Side-chain variants of a nanobody against phosphoribosylglycinamide formyltransferase

The target is a bacterial phosphoribosylglycinamide formyltransferase: MEGSHKTISSAAGLALLHQVRDVCRELPESVEKVDGFGHTTFRVGDKPFVFMGEQADGVSISVKADKETQAFLLEKGPYTRTPYIGQHGWVSVSPPEGVPWEELRELIVEGYGRTAPKRLLKKLLDGGKLSSEGQG

The starting nanobody, numbered sequentially rather than by an antibody scheme: QVQLVESGGGLVQPGGSLRLSCAASGRALMAIIMNWVRQPPGKGLEWVSGIFKFSGLTTYADSVEGRFTIIRDNDKKMVYLQMTSLKTEDTAVYYCARTGRDFGKIRYEGQGTQVTVSS

Structure prediction before any mutation:
């Protein structure tokens, strides 16, 4: 039955999910939730900023961007417009093999930043300790 | 190597305007969030503003919101802080700082640039 299984089960898919969970654990009030279609979603204020799923051809990850960032990512590749919601700046990659984890992590954090209320963005930015790595 | 270099500070009168610049290189170019932080005389560092790499989403400390604008030009490898309606309370050394993988740290590397607001 095509499209009936969106549960992440492959070793590569679970490894990516673990990395996404690690990032989202650092994002204030982020929660993981399976949606009505079976996607694994990460949400803040009950609005998604990441979804993940898996089909026969591998894991996919979708992140919330804006139209300018979407245009850049579509040109650079290997991202595509997310079906149905791509008009709202979402992009997907499936499989994400050619995308450096650092890039995905940055996009996840930016999706959170786009979605979270200002109070939580300030908490994320203010909650870090300032440190010097400079000379002097 | 110093990967963030600040410039553009100076002496201005209250109500004046000033634009700070930060030249980024190396690993600083990969920072998810670039920030301005400042150290007022005799006080600790305080966060001023941040800007995300891809989206250009900005956020500001309440004390500067509406008066300061952070700008990031990834192609020119520059971050700016456009300051207007300056107050004596804005007197500080200003540093460009990055947030990378470790969200618990905002890292500055340069000597900073002095902004002095006085009549």
């Amino acid at each position: 039955m095509e499209g009936s299984h969106k549960t992440i089960s492959s070793a590569a898919g679970l490894a990516l999910l673990h990395q996404v969970r690690d990032v989202c654990r650092e994002l204030p009030e982020s929660v993981e939730k399976v949606d009505g279609f079976g996607h694994t979603t990460f949400r803040v204020g009950d609005k998604p900023f990441v979804f993940m799923g898996e089909q026969a051809d591998g894991v996919s990850i979708s992140v919330k961007a804006d139209k300018e960032t979407q245009a850049f990512l579509l040109e650079k590749g290997p991202y595509t417009r997310t079906p149905y919601i791509g008009q709202h700046g979402w992009v997907s990659v499936s499989p994400p093999e050619g995308v450096p984890w650092e890039e995905l992590r940055e996009l996840i954090v930016e999706g959170y930043g786009r979605t979270a209320p200002k109070r939580l963005l300030k908490k994320l930015l203010d909650g870090g300790k300032l440190s010097s790595e400079g000379q002097g | 190597q110093v990967q963030l270099v600040e410039s553009g500070g100076g002496l201005v009168q209250p109500g004046g305007s000033l634009r700070l610049s930060c030249a980024a290189s190396g690993r600083a170019l990969m920072a998810i969030i670039m920030n301005w932080v400042r150290q007022p005389p005799g006080k600790g560092l305080e966060w001023v503003s941040g800007i995300f790499k891809f989206s250009g989403l900005t956020t500001y400390a309440d004390s500067v919101e509406g008066r300061f604008t952070i700008i990031r030009d990834n192609d020119k490898k520059m971050v700016y802080l456009q300051m207007t309606s300056l107050k004596t309370e804005d007197t500080a050394v200003y540093y460009c700082a990055r947030t990378g993988r470790d969200f618990g740290k905002i890292r500055y590397e340069g000597q900073g640039t002095q902004v002095t607001v006085s009549s």

Every structure and binding effect described here is predicted by computation, and none is measured.

1. The first variant combines F54L in the binder's CDR2 loop with F103L and K105I in CDR3. F54 lies against target T69, F72, E106, L107 and E110, F103 against target E26, V109 and L124, and K105 grazes target K129. Predicted affinity increases greatly, and the variant becomes the template for further mutations. Both leucines have smaller footprints: L54 keeps target E110, while L103 keeps V109 and E26, now hydrogen bonding to the latter through its backbone. I105 remains peripheral. Smaller side chains may seat the loops better, but no single mutation can be credited.

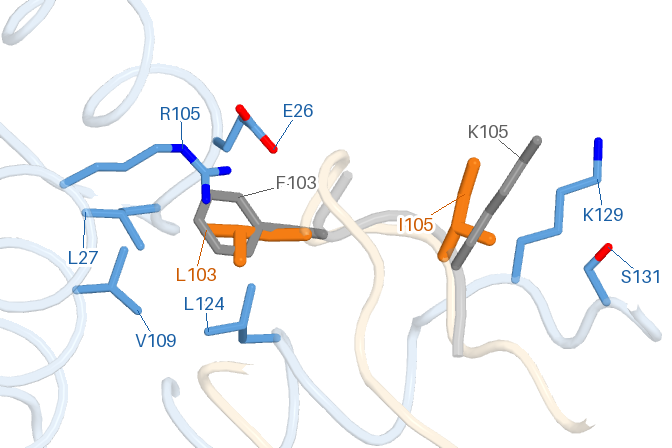
F103L and K105I near target E26, V109, L124 and K129, with old side chains gray, new ones orange and target residues blue. In every panel, a dashed line is a polar contact in that particular model; the text goes by what most predictions agree on, which may be fewer bonds.

2. R101L replaces a CDR3 arginine that forms a salt bridge with target E102 and a backbone hydrogen bond to target R105. Predicted binding is sharply reduced, and the template stands. No reliable bound arrangement emerges. Leucine probably suits this charged stretch of helix poorly, although that need not mean the salt bridge itself is essential.

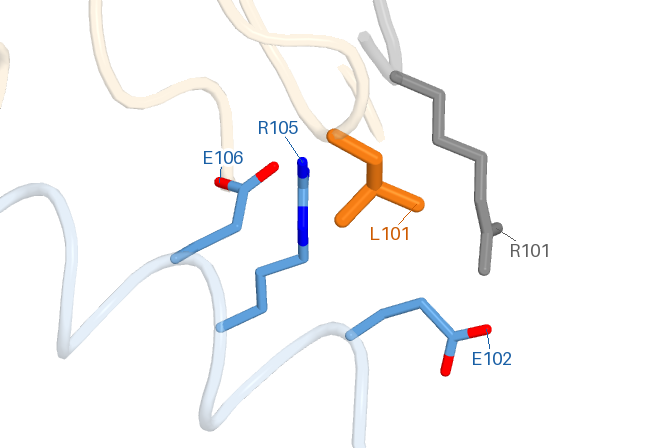
R101L beside target E102, R105 and E106.

3. L57F and I106L alter two loops. Binder L57 rests on target G113 and R114, while I106 touches target L130 and pairs its backbone with K129 and S131. The variant badly underperforms the template in silico. Its placement is uncertain, so new contacts cannot be assigned. The ring may crowd the helix, or losing a β-branched residue may weaken the strand pairing.

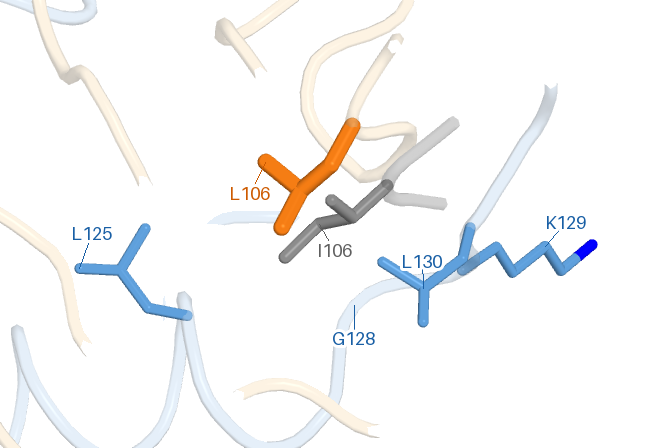
I106L near target L125, K129 and L130.

4. R98K and I105L are conservative CDR3 mutations. R98 forms a salt bridge with target E133, and I105 brushes target K129 and S131. Predicted binding is essentially unchanged, and neither mutation is kept. K98 preserves the bridge, L105 settles against target K129, and binder L57 gains contact with target L121. Either positive side chain appears adequate opposite E133.

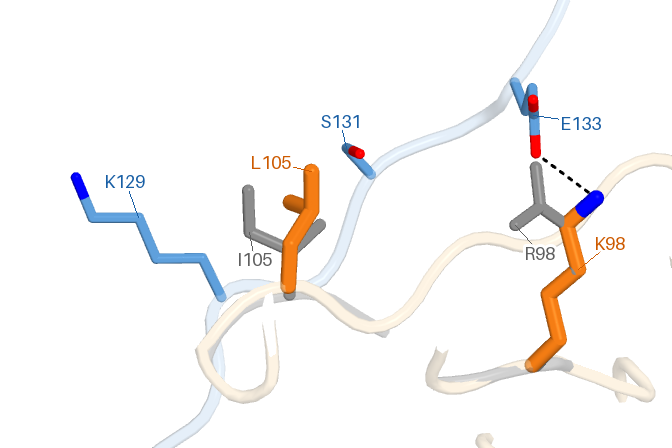
I105L and R98K with target K129, S131 and E133.

5. T59W and L103Y introduce aromatic rings. T59, just past CDR2, contacts target L121 and L125, and L103 contacts target E26 and V109. The result is far inferior by the score and is set aside. The model finds no dependable binding geometry. Either ring could be too bulky for its place against the helices, but their effects are not separated.

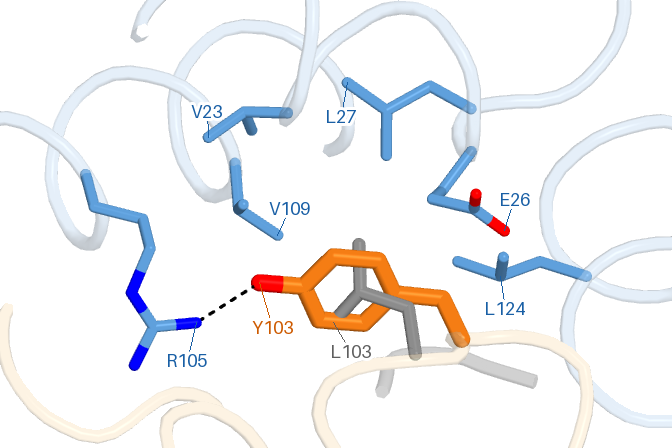
L103Y among target E26, L27, V109 and L124.

6. I32L, L57Y and I106W change all three CDRs. In the template, I32 meets target E106 and V109, L57 meets G113 and R114, and I106 runs along the target strand at L130. Predicted affinity decreases steeply, leaving the template in place. The complex is poorly defined. As in variant 3, an aromatic at 57 accompanies the loss of I106, which casts suspicion on both changes without isolating either.

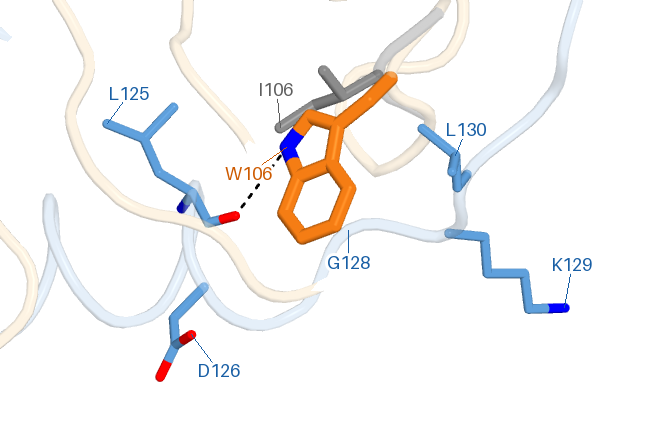
I106W beside target L125, D126, K129 and L130.

7. L54R is paired with R101P. L54 touches target E110, and R101 bonds to target E102 and R105. The variant performs about as well as the template in silico and is not adopted. R54 reaches target T69, binder F52 gains target L121, and P101 keeps the backbone bond to R105 without the salt bridge. That bridge thus seems dispensable here. Proline may support the loop's shape as leucine does not, or R54 may offset a loss.

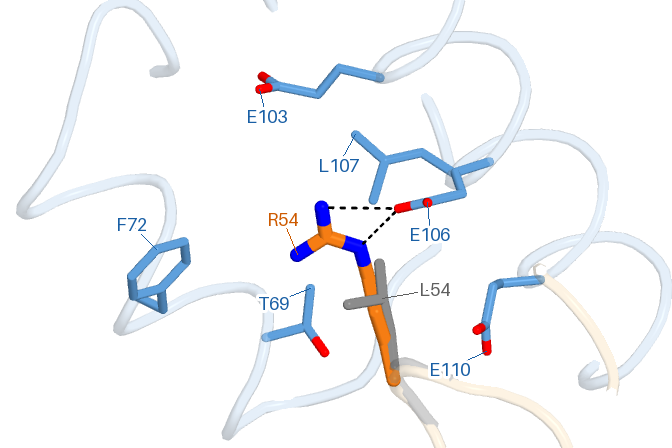
L54R near target T69, F72, E106 and E110.

8. I32V removes one carbon from a CDR1 side chain that leans on target E106 and V109. Predicted affinity holds roughly level, so I32 stays. Valine keeps both contacts and also touches target E110, suggesting that either β-branched residue covers this part of the helix adequately.

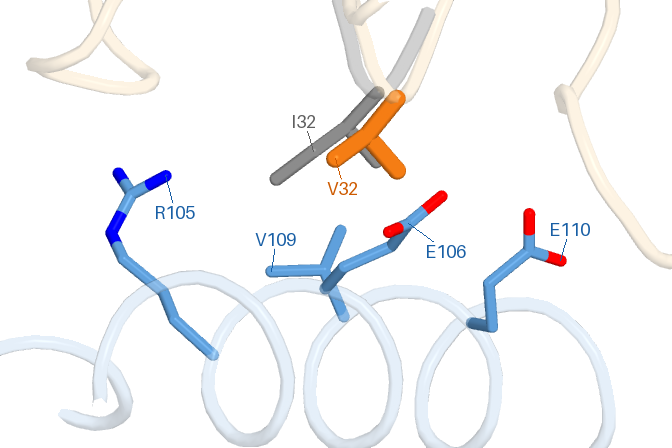
I32V against target E106, V109 and E110.

9. T99S, D102L and R107G all fall in CDR3. T99 skims target L125, D102 sits near the similarly charged target E26, and R107 lies against target E133. Predicted binding is greatly reduced, and all three are dropped. No trustworthy complex is obtained. Any relief of charge repulsion is apparently outweighed, perhaps because glycine loosens the segment that pairs with the target strand.

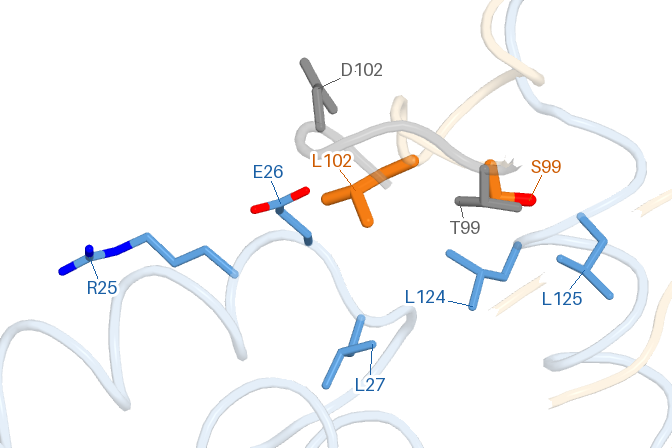
D102L and T99S, overlaid on the template's pose, near target E26, L124 and L125.

10. S55I, R101N and R107Y replace three polar residues. Binder S55 hydrogen bonds to target E110 and touches R114, R101 engages target E102 and R105, and R107 contacts target E133. By the score, the variant is far inferior to the template, which is retained. Its binding mode is unresolved. Isoleucine cannot supply the serine's hydroxyl bond, a plausible cost, though either arginine substitution could also be responsible.

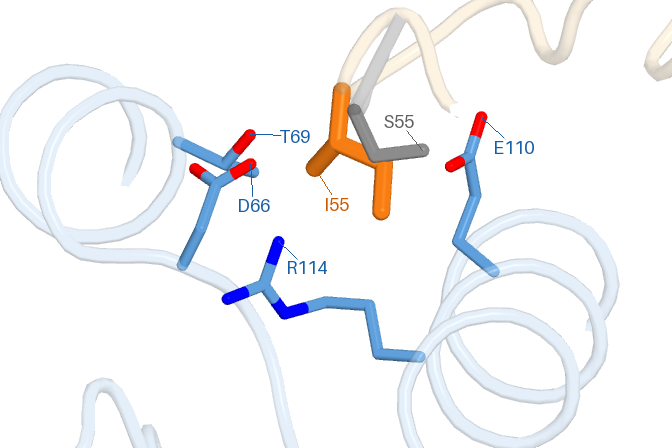
S55I, overlaid on the template's pose, near target D66, E110 and R114.

11. K53V changes a CDR2 lysine that lies against target E106, forms a salt bridge with it, and bonds through its backbone to target E110. A large decrease in predicted affinity follows, and lysine is kept. Valine retains only a glancing contact with E110. Branching close to the main chain may disturb the loop's hold on that glutamate, which could matter more than the lost salt bridge.

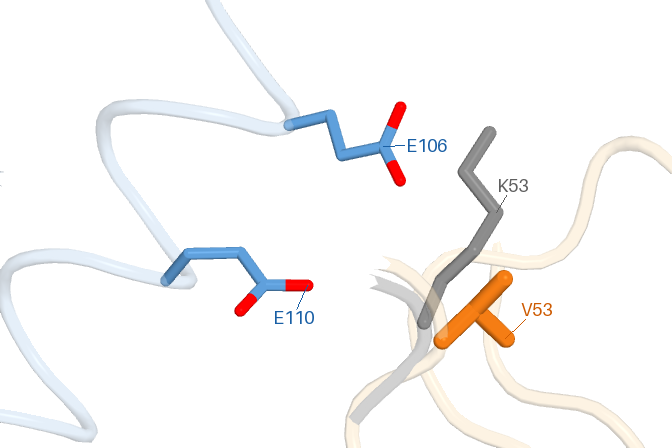
K53V with target E106 and E110.

12. M30K places a charge at a CDR1 position that has no persistent contact with the target. Predicted binding is improved, and this variant becomes the template. K30 has no steady partner either, so the contacts do not explain the gain. Lysine may simply suit a solvent-facing site better than methionine.

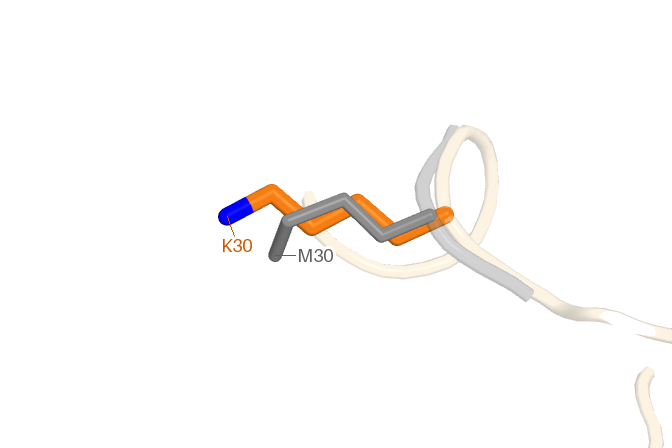
M30K, with no target residue close enough to be drawn.

13. L54N and S55H alter neighbors in CDR2. L54 contacts target E106 and E110, while S55 bonds to E110 through both backbone and side chain. The variant underperforms in silico and is not carried forward. N54 hydrogen bonds to target E110, and H55 bonds to target R114 and touches D66. However, binder residues 53 to 55 lose their backbone bonds to E110, and the new side-chain bonds are probably a poor substitute.

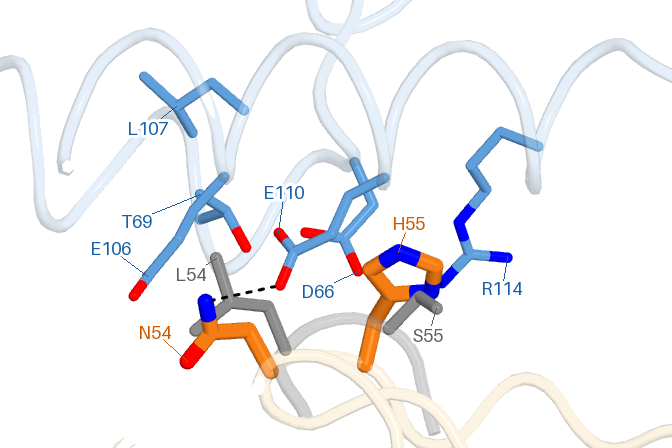
L54N and S55H near target D66, E106, E110 and R114.

14. L54R returns, this time with L57A. L54 rests on target E106 and E110, and L57 on target G113 and L121. This pair outperforms the template in silico and is carried forward. R54 keeps the backbone bond to E110, while A57 hardly reaches the target. Binder W47 gains contact with target K122, T59 bonds to the K122 backbone, and I32 reaches target E110, although K53 loses its bridge to target E106. Arginine may complement the acidic surface and alanine may allow closer seating, but neither is tested alone.

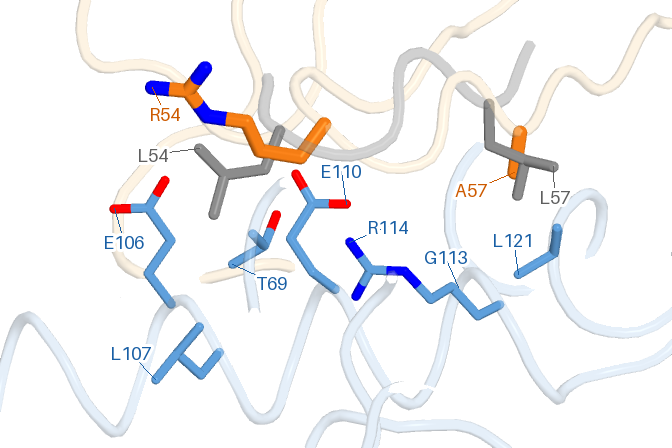
L54R and L57A with target E106, E110, G113 and L121.

15. F52M, L103M and Y108F come together. Binder F52 spans target V109, E110, G113 and L121, L103 contacts target E26 and V109, and Y108 pairs its backbone with target S131 and E133. Predicted affinity decreases markedly, so the template stays. M52 loses L121, M103 loses V109, F108 loses the bond to E133, and binder T59 no longer bonds to target K122. Flexible methionines may fill the hydrophobic sites less well, though the shortened strand pairing could also contribute.

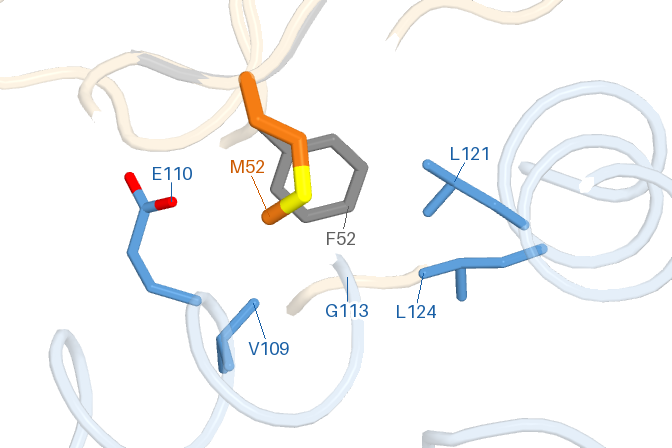
F52M among target V109, E110, G113 and L121.

16. S55Y, R101F and I105M affect three separate sites. S55 bonds to target E110, R101 bridges to target E102, and I105 only skirts target K129 and S131. The combination is much inferior by the score and is discarded. It cannot be placed reliably on the target. Tyrosine may crowd the E110 site, and phenylalanine at 101 may share the difficulty of leucine in variant 2.

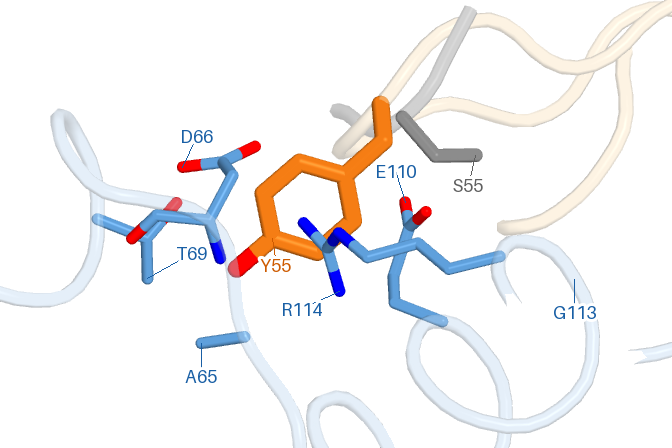
S55Y, overlaid on the template's pose, near target D66, T69, E110 and R114.

17. R54H accompanies T58W. R54 lies against target E110 and bonds to it through the backbone, while T58 lightly touches target K118. Predicted binding is reduced, and the template is retained. H54 preserves the E110 contacts, and W58 still only grazes K118. Binder I106 gains target G128, but T59 loses its bond to target K122. The weaker positive charge at 54 or the added bulk at 58 may be the cost.

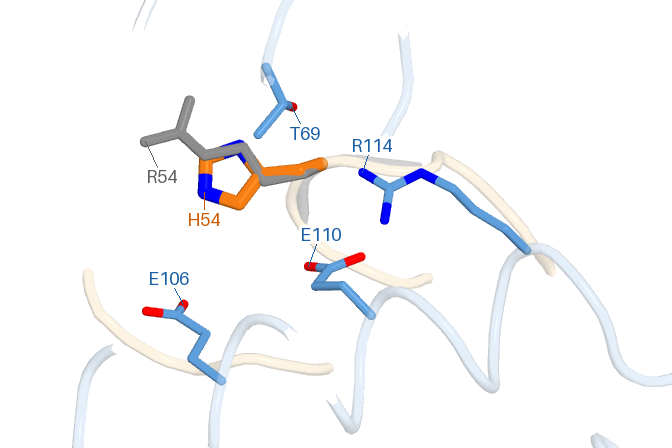
R54H beside target T69, E106, E110 and R114.

18. A57V enlarges a CDR2 residue that scarcely reaches target G113 and L121. Predicted binding is about the same, and alanine stays. Valine makes firmer contact with G113, and binder K53 regains its salt bridge with target E106, while T59 loses its bond to target K122. These changes may roughly cancel.

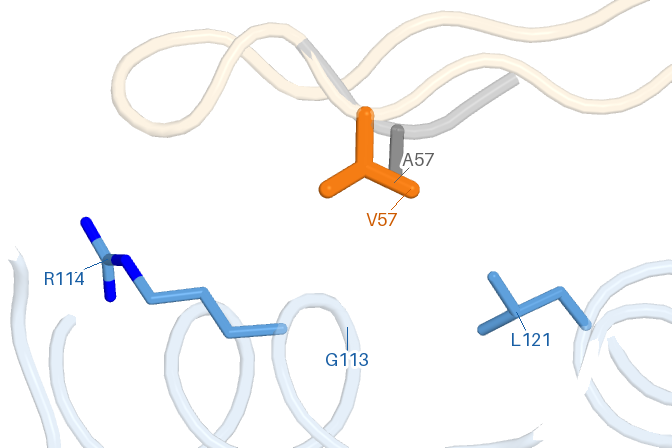
A57V near target G113, R114 and L121.

The best design of the series is variant 14, which carries M30K, F54R, L57A, F103L and K105I. It far outperforms the starting nanobody in silico, and its interface is modelled with confidence.

Its sequence: QVQLVESGGGLVQPGGSLRLSCAASGRALKAIIMNWVRQPPGKGLEWVSGIFKRSGATTYADSVEGRFTIIRDNDKKMVYLQMTSLKTEDTAVYYCARTGRDLGIIRYEGQGTQVTVSS

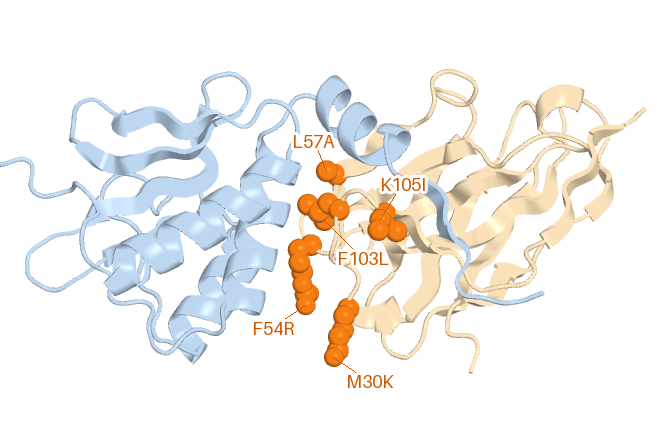
The whole final complex, with the target pale blue, the binder pale orange and the side chains that differ from the start as orange spheres.

The predictions favor a binder that holds target E110 with the backbone of residues 53 to 55 and the hydroxyl of S55, with lysine retained at 53. Position 54 accepts leucine or arginine. Across the target's helices, they favor hydrophobic cover for V109, L121 and L125: phenylalanine at binder position 52, leucine at 103, isoleucine or valine at 32, and support from I33, W47 and a compact T59. Position 57 suits a small aliphatic residue.

Along target K129 to E133, the favored design pairs backbones through binder G104, I106 and Y108, with a positive side chain at 98 facing E133. Arginine at 101 complements target E102, although proline is tolerated alongside R54. Away from the contacts, lysine is preferred to methionine at 30.

The predictions most directly disfavor valine at 53 and leucine at 101. On the weaker evidence of combined mutations, they also argue against enlarging S55, placing aromatic rings at 57 to 59, and replacing F52, L103 or I106.